# A Minibinder Meets Chorismate Pyruvate-Lyase

An aspartate sits on a short helix of the target, its negative charge right beside a nonpolar patch of proline and methionine. The target is a probable chorismate pyruvate-lyase from Aliidiomarina, and facing it is a 63-residue minibinder. Nothing here comes from a binding experiment: structures and outcomes alike are computed.

Target sequence: MVPNWQEPAQRIHGNLSSWLLDPGSLTAKLKGLSQSFHVELLFQREQACQPHEMDFLDINPNTPTLVREVLLHCDQTPWVYARSVIPLTALSAADQTLAKMGTNPLGEQLFTRAGIQPGRIQVASFGPQTRPGRLNTRYFQTKETLWGRRRLFHLQQGAISVAEVFLSPSPCYAKGST

Starting binder: MSELTYFYNSNGSLFVYFDGYIFLYAGRKKSWYVWDAEGDIELDIKDFQKELAYVIEEVARRQ

A model of the two together, with the target as the first chain:
Amino acid sequence: MVPNWQEPAQRIHGNLSSWLLDPGSLTAKLKGLSQSFHVELLFQREQACQPHEMDFLDINPNTPTLVREVLLHCDQTPWVYARSVIPLTALSAADQTLAKMGTNPLGEQLFTRAGIQPGRIQVASFGPQTRPGRLNTRYFQTKETLWGRRRLFHLQQGAISVAEVFLSPSPCYAKGST
Amino acid sequence: MSELTYFYNSNGSLFVYFDGYIFLYAGRKKSWYVWDAEGDIELDIKDFQKELAYVIEEVARRQ
């Protein structure tokens, strides 16, 4: 199922929207809210991206892309599934470290490197049959709808995309107030 | 006949689910593409011209 990525609605309120629309580094926010933080690499390889990613990046489907998926663990529990799509044509020699991140958090690199310009945030929901939904069910035995965000990050030679889907333990789903 | 559903994204591109395929009109490229049902494998749009003609006509009819 292709996510229906939309611009955020005007006058977004509540804890979920404050997390989805936070313009800063999610990695820095997660580290600040937890006593331990680590990245679990699910995979990183050159492969075709999906149609909504090709469209978002404004690339052709046969453009070589590096695809990276991780889980961001806070206090030994996965709070975030993240998927990055990195067209190889967007990388200069100075950007090669982005392609070799391993278990290093990509989000911190994107907000600290000179010459990287973050794009606007889009949001979407993810049902239990989506990849983040199936991961969430496997970890937490729930079939609730999840929420995620994505952005472009503009480099000198092109853009990369980063999507982050909040899993059930994330504080963004806490009821009441923040 | 197969059901057809569609949506436009915030970039003005059109995604159409029809006959077990995903058709995409990429608004910036002004070109059609087609993928398998999961969106994992791009297919050759030239092999889908009858389906595409129906997709174009049906989306236009619903607007």

In the starting model, the binder lays a four-stranded sheet across the site. Its Asn9 and Ser13 hydrogen-bond to that aspartate, target Asp55, while its Phe15 rests against target Val2, Pro51, His52 and Asp55. Binder Tyr33 and Trp35 cover target Met54 and Pro61, and binder Lys29 forms a salt bridge with target Asp58. Binder Phe7, Tyr17 and Ile22 meet the target's N-terminal segment.

Each candidate is made from the best design so far, called the template, and compared with it. Mutations always refer to the binder.

## The sheet and its edges

What does W35M/G39K do to binding?

Prediction: Reduces it. In the template, Trp35 on the fourth strand spreads over target Pro51, Met54 and Pro61, while the binder's loop residue Gly39 only grazes target Gln50 and Pro51. The candidate cannot be placed reliably on the target. Methionine may be a poor substitute for a broad ring lying against prolines, but the new lysine could share the blame. The starting design remains the template.

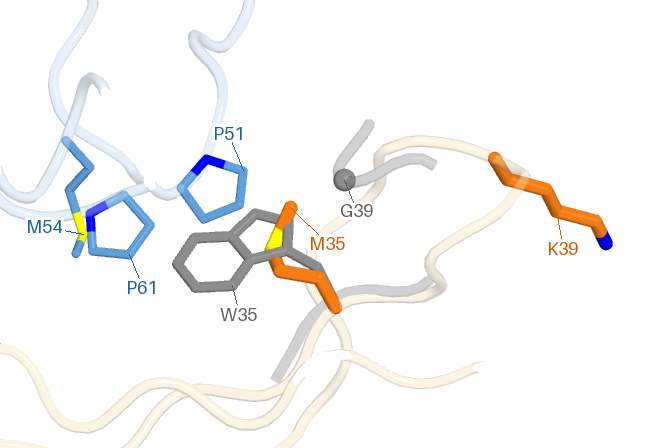
W35M/G39K overlaid on the template's pose, with old side chains in gray, new ones in orange, and target Pro51, Met54 and Pro61 in blue. The close-ups each come from a single predicted structure, whose polar contacts are dashed; the text counts only contacts that most of the models share.

Would the binder bind better or worse after Y8K?

Prediction: Worse. Binder Tyr8, on the first strand, only brushes target Asn4 and Gln6, yet the lysine version has no dependable binding position. Such light contact does not explain the loss. Tyr8 stays.

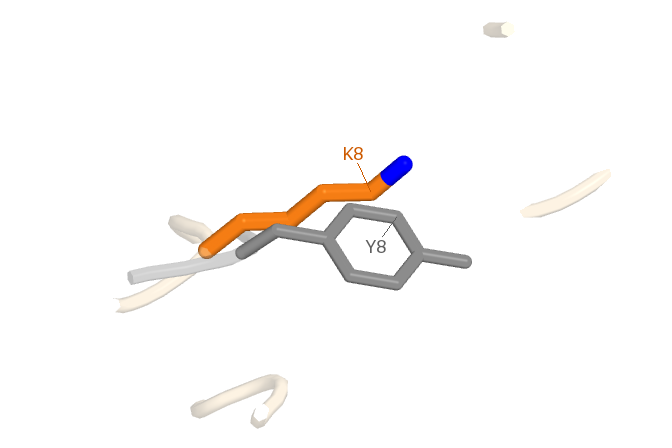
Y8K, with no target residue near enough to draw.

Any binding penalty from E38S?

Prediction: Yes, a penalty. Binder Glu38 lies in a loop and scarcely reaches target Gln50. With serine, the binder's placement becomes uncertain. The missing charge might matter, but the template's contacts offer no clear cause, and the mutation is dropped.

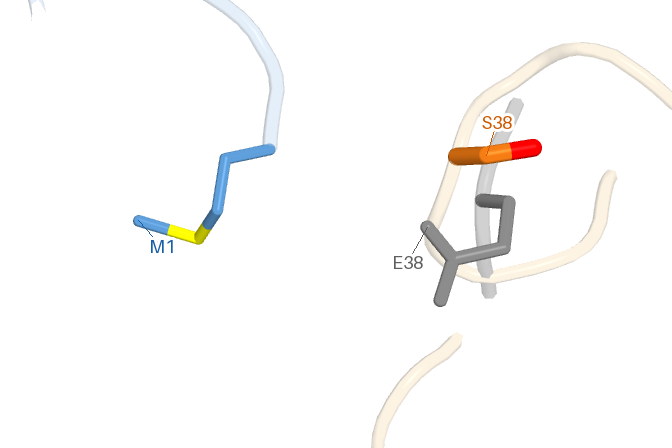
E38S, shown with target Met1.

Does S2K/Y17G help binding, hurt it, or make no difference?

Prediction: It helps greatly. Binder position 2 has no lasting contact as either serine or lysine. Binder Tyr17, on the second strand, leans on target Met1 and Val2 and hydrogen-bonds to the Val2 backbone. Glycine gives all that up, and the hydrogen bond from binder Ser10 to target Gln122 disappears too.

Lost contacts hardly explain a gain. Perhaps the bulky tyrosine fits awkwardly against the target's N-terminus, though neither mutation is tested alone. This candidate becomes the template.

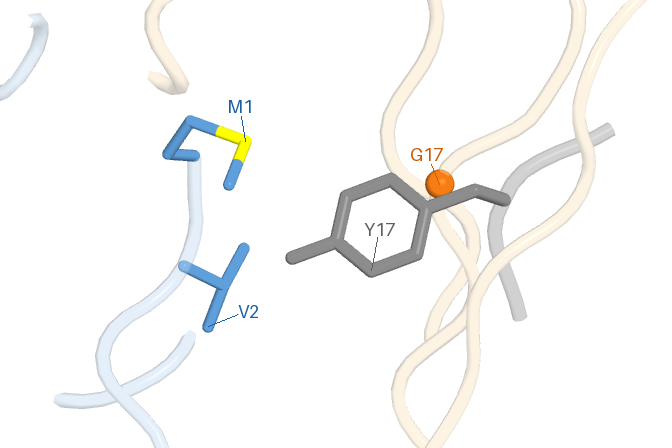
Y17G beside target Met1 and Val2.

## The aromatic face

How does F15D/W35M affect binding?

Prediction: It sharply reduces it. Binder Phe15, on the second strand, and Trp35 both touch target Pro51, and together their rings span the site from Val2 to Pro61. Without them, no convincing complex emerges. Aspartate at position 15 would also bring negative charge toward target Asp55, so repulsion may compound the lost packing. Neither mutation is kept.

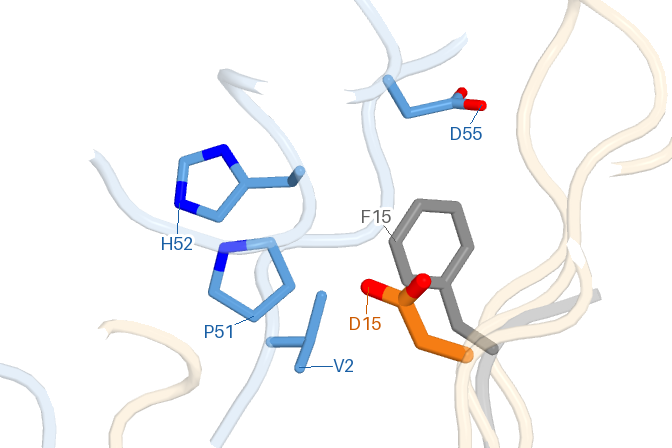
F15D overlaid on the template's pose, among target Val2, Pro51, His52 and Asp55.

Is binding better or worse with F15W?

Prediction: Far worse. Tryptophan keeps the position aromatic, but the binder no longer settles into a clear pose. The space among target Val2, Pro51, His52 and Asp55 probably suits a phenyl ring better than the larger indole. The template keeps Phe15.

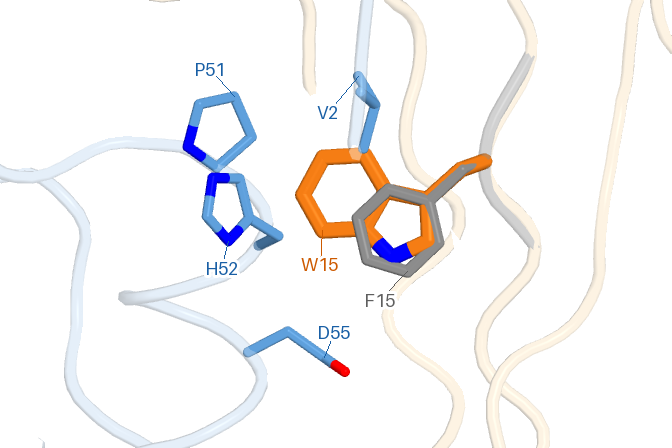
F15W superimposed on the template's pose, with target Val2, Pro51, His52 and Asp55.

Does F7I/Y33R carry a binding penalty?

Prediction: Yes, a heavy one. Binder Phe7, on the first strand, sits against target Val2 and Asn4, while Tyr33, on the fourth, covers target Met54 and Pro61. The candidate's docking is too uncertain to read new contacts from. Isoleucine has less reach than phenylalanine, and arginine brings charge to a nonpolar patch, so either could be responsible. Both rings stay.

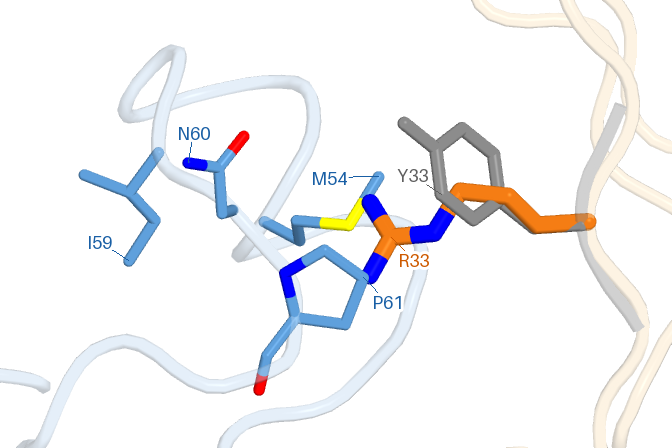
Y33R overlaid on the template's pose, near target Met54, Ile59, Asn60 and Pro61.

How does F15H/G39L rate: helpful, harmful or neutral?

Prediction: Very harmful. Histidine puts a smaller, more polar ring where binder Phe15 meets target Val2 and Pro51. Binder Gly39 makes a backbone hydrogen bond to target Gln50 in this template, and leucine might restrict the loop shape that allows it. No trustworthy pose results, and the two effects cannot be separated. The template is unchanged.

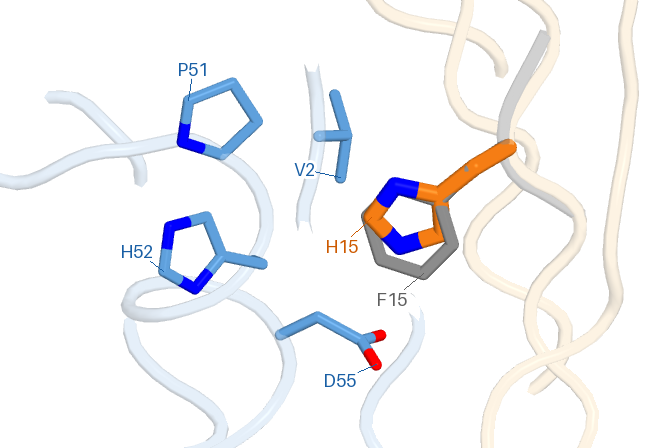
F15H placed on the template's pose, with target Val2, Pro51, His52 and Asp55.

## The loops at the rim

What is the binding consequence of E42P?

Prediction: Enhanced binding. The binder's loop residue Glu42 touches target Pro61, whereas proline reaches both Pro61 and Ala48. Elsewhere, binder Trp35 gains a hydrogen bond to the backbone of target Cys49, binder Leu24 meets target Pro51, and binder Ser10 regains target Gln122. The bond from binder Gly39 to target Gln50 is lost.

A compact nonpolar ring plausibly suits this alanine and proline surface better than a carboxylate does, and it may stiffen the loop as well. Pro42 joins the template.

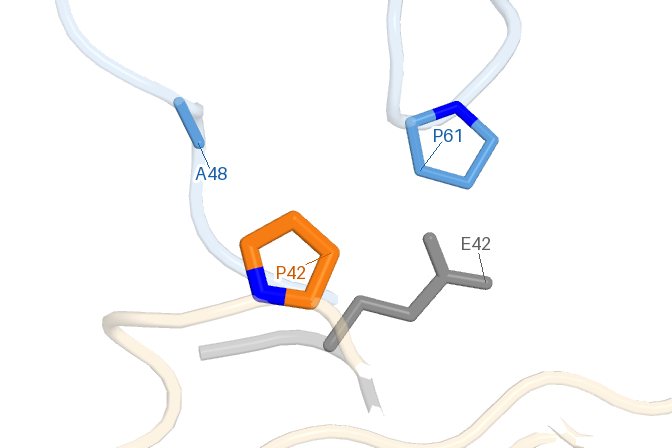
E42P next to target Ala48 and Pro61.

With Y8N/S10Y, would the binder hold its target better or worse?

Prediction: Worse. In the binder's loop, Tyr10 keeps the hydrogen bond to target Gln122 and adds packing against Trp5 and Gln6. Binder Tyr6 also picks up target Val2, and binder Trp35 rests against target Cys49.

However, binder position 8 loses its backbone hydrogen bond to target Gln6, binder Phe7 leaves target Val2 and Asn4, and binder Asn9 releases target Asp55. The new contacts seem not to repay this loosening along the first strand. Both mutations are discarded.

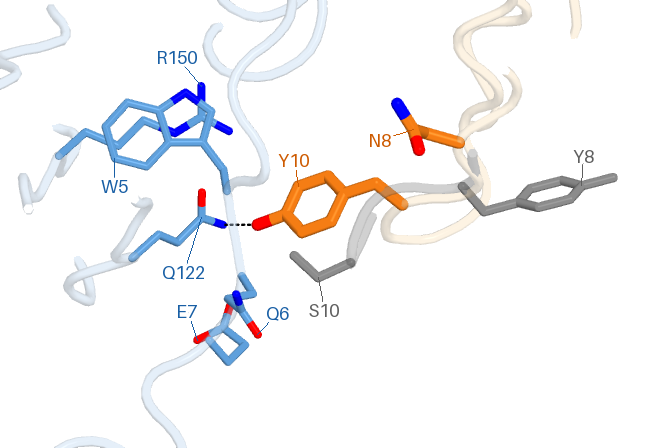
Y8N/S10Y with the template laid onto the candidate's pose, near target Trp5, Gln6, Glu7, Gln122 and Arg150.

Is there a binding cost to N11L?

Prediction: None; it's a bonus. Binder Asn11 only skims target Asp55 and Gln122, while leucine settles against Asp55 and Phe56. Farther away, the bond from binder Gly39 to target Gln50 returns and the one from binder Trp35 to target Cys49 goes. The gain likely comes from giving a loosely engaged loop position some nonpolar surface to press on the target's helix. Leu11 is carried forward.

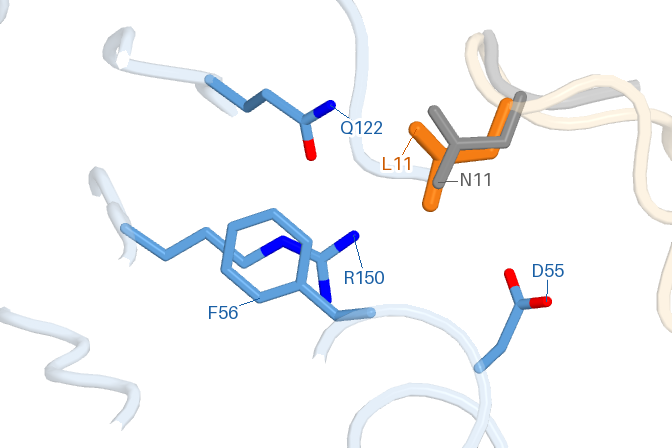
N11L with target Asp55, Phe56, Gln122 and Arg150.

## The polar contacts and the binder's helix

Does S13H help, hurt or leave binding alone?

Prediction: It hurts badly. Binder Ser13, on the second strand, hydrogen-bonds to target Asp55. Histidine can also donate a hydrogen bond, but this candidate finds no well-defined position on the target. Its ring is probably too large for a spot that a small hydroxyl fits. Ser13 is retained.

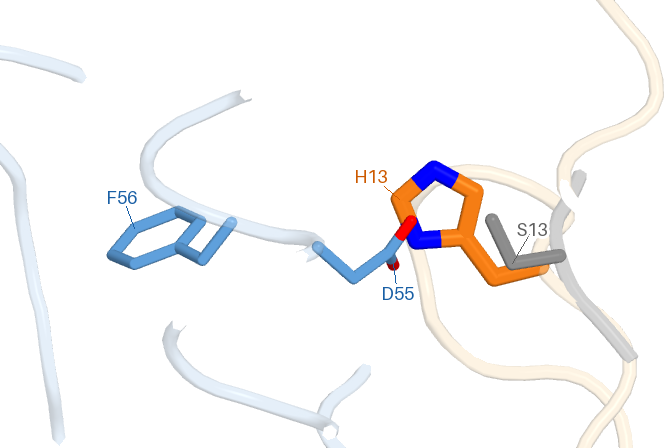
S13H overlaid on the template's pose, beside target Asp55 and Phe56.

What happens to binding with S10D/Q49L?

Prediction: It falls steeply. Binder Ser10 hydrogen-bonds to target Gln122, while Gln49, on the binder's helix, has no regular contact with the target. The mutated binder cannot be docked with any certainty. Aspartate could be repelled by nearby target Glu7, or leucine could disturb the binder itself; this pair cannot tell us which. The template stands.

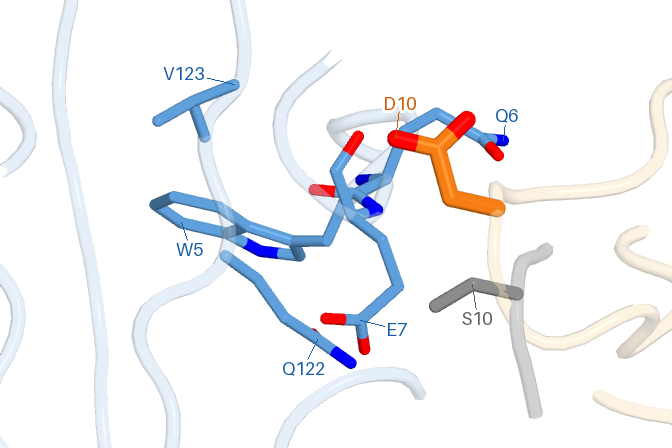
S10D on the template's pose, with target Trp5, Gln6, Glu7, Gln122 and Val123.

Should binding be better or worse after E51R?

Prediction: Much worse. Neither glutamate nor arginine at this position on the binder's helix keeps in touch with the target. Even so, the pose moves, separating binder Phe7 from target Asn4, binder Ser10 from target Gln122, and binder Ile22 from target Pro51. The charge reversal presumably acts indirectly, since no local contact accounts for it. Glu51 stays.

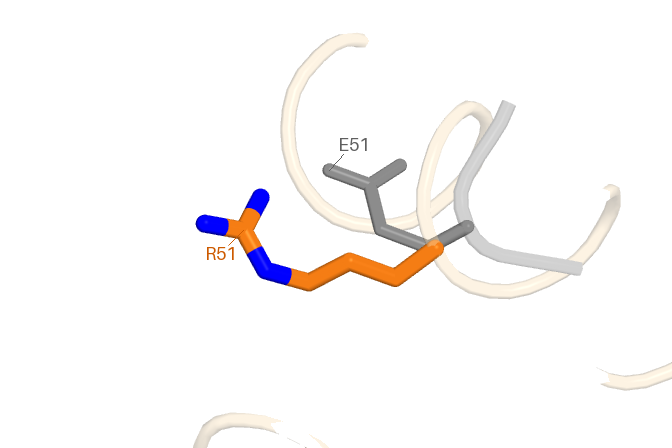
E51R with the template laid onto the candidate's pose and no target residue near enough to draw.

## The first hairpin and the far loop

Any penalty to binding from S10D/G17E?

Prediction: No, binding improves. Binder Glu17 hydrogen-bonds to the backbone of target Val2, where glycine offers no lasting contact. Binder Asp10 keeps the bond to target Gln122, despite lying near the like charge of Glu7. Binder Trp35 recovers its bond to the target's Cys49 backbone, while binder Leu11 loses target Phe56 and binder Gly39 loses target Gln50.

Glutamate may restore the backbone bond of the original tyrosine without its bulky ring, though the credit cannot be assigned to either mutation. Asp10 is evidently tolerable in this company. Both enter the template.

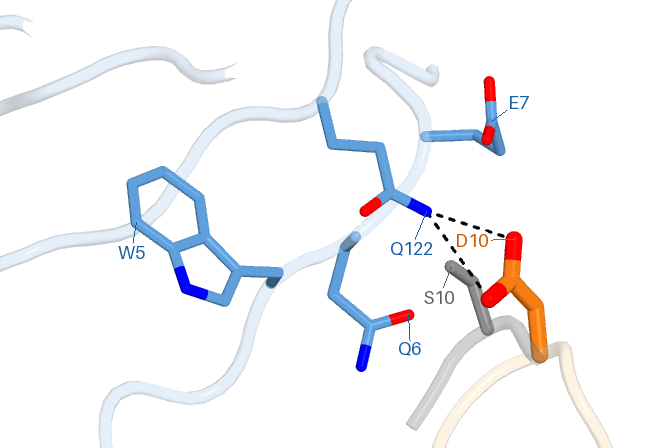
S10D among target Trp5, Gln6, Glu7 and Gln122.

Is L11N/P42D helpful, harmful or neutral?

Prediction: Strongly harmful. Back as asparagine, binder position 11 hardly reaches target Asp55, and binder Asp42 holds target Pro61 but loses Ala48. Binder Asp10, Leu24 and Trp35 also lose their links to target Gln122, Pro51 and Cys49, respectively, although binder Gly39 regains target Gln50. The result fits the separate gains from Leu11 and Pro42, suggesting that both loops benefit from nonpolar packing. The template keeps both.

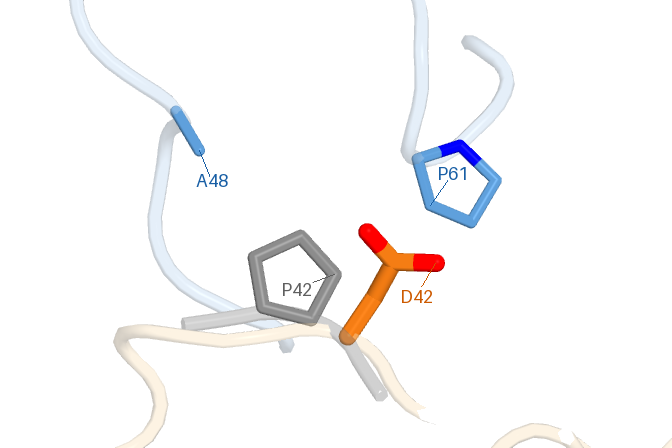
P42D beside target Ala48 and Pro61.

What does N9D mean for binding?

Prediction: A large reduction. Binder Asn9, on the first strand, hydrogen-bonds to target Asp55. Aspartate has almost the same shape, but replaces the donating amide with a negative charge close to the target's own. Binder Asp10 also switches its hydrogen bond from target Gln122 to the Glu7 backbone. Trading a hydrogen bond for repulsion is the likely cause, and Asn9 stays.

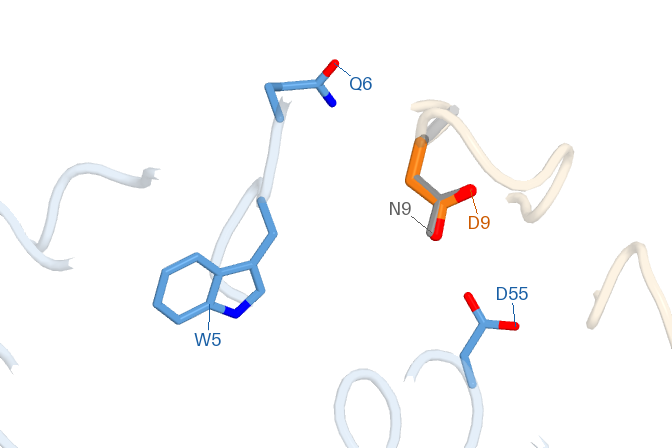
N9D with target Trp5, Gln6 and Asp55.

## The whole interface

The best design overall is the S10D/G17E candidate, which differs from the start by S2K/S10D/N11L/Y17E/E42P. It is predicted to bind far better than the starting design, and its interface is modelled with confidence.

Final binder: MKELTYFYNDLGSLFVEFDGYIFLYAGRKKSWYVWDAEGDIPLDIKDFQKELAYVIEEVARRQ

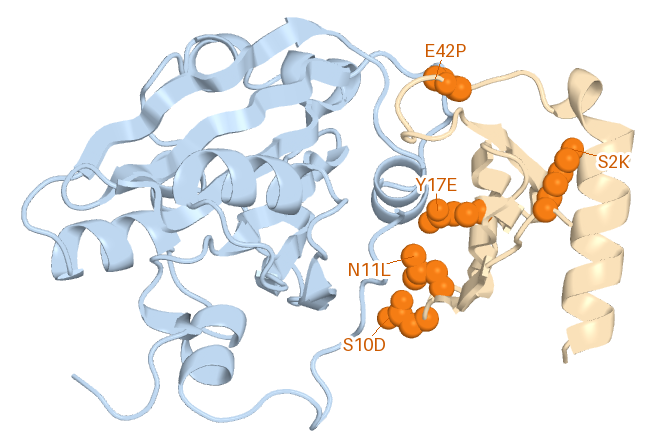
The final complex, with the target in pale blue, the binder in pale orange, and side chains that differ from the start as orange spheres.

The predictions favor an aromatic face over the target's Val2, Pro51, Met54 and Pro61. Binder position 15 has the clearest preference, with phenylalanine far ahead of even tryptophan. Binder Phe7, Tyr33 and Trp35 also look worth keeping, although they are only changed in paired mutations. At target Asp55, the predictions favor small, neutral hydrogen-bond donors, namely binder Asn9 and Ser13.

At the rim, they favor nonpolar leucine at binder position 11 and proline at 42. Glutamate at 17 and aspartate at 10 do well together, bonding to the target's Val2 backbone and Gln122. The final model also has salt bridges from binder Lys29 to target Asp58 and from binder Glu38 to target Arg134.

For stronger predicted binding, avoid negative charge facing target Asp55, extra bulk at binder positions 13 and 15, and removal of the sheet's central rings. Be cautious, too, with binder Tyr8 and Glu51, where a positive charge is predicted to weaken binding despite little or no contact with the target.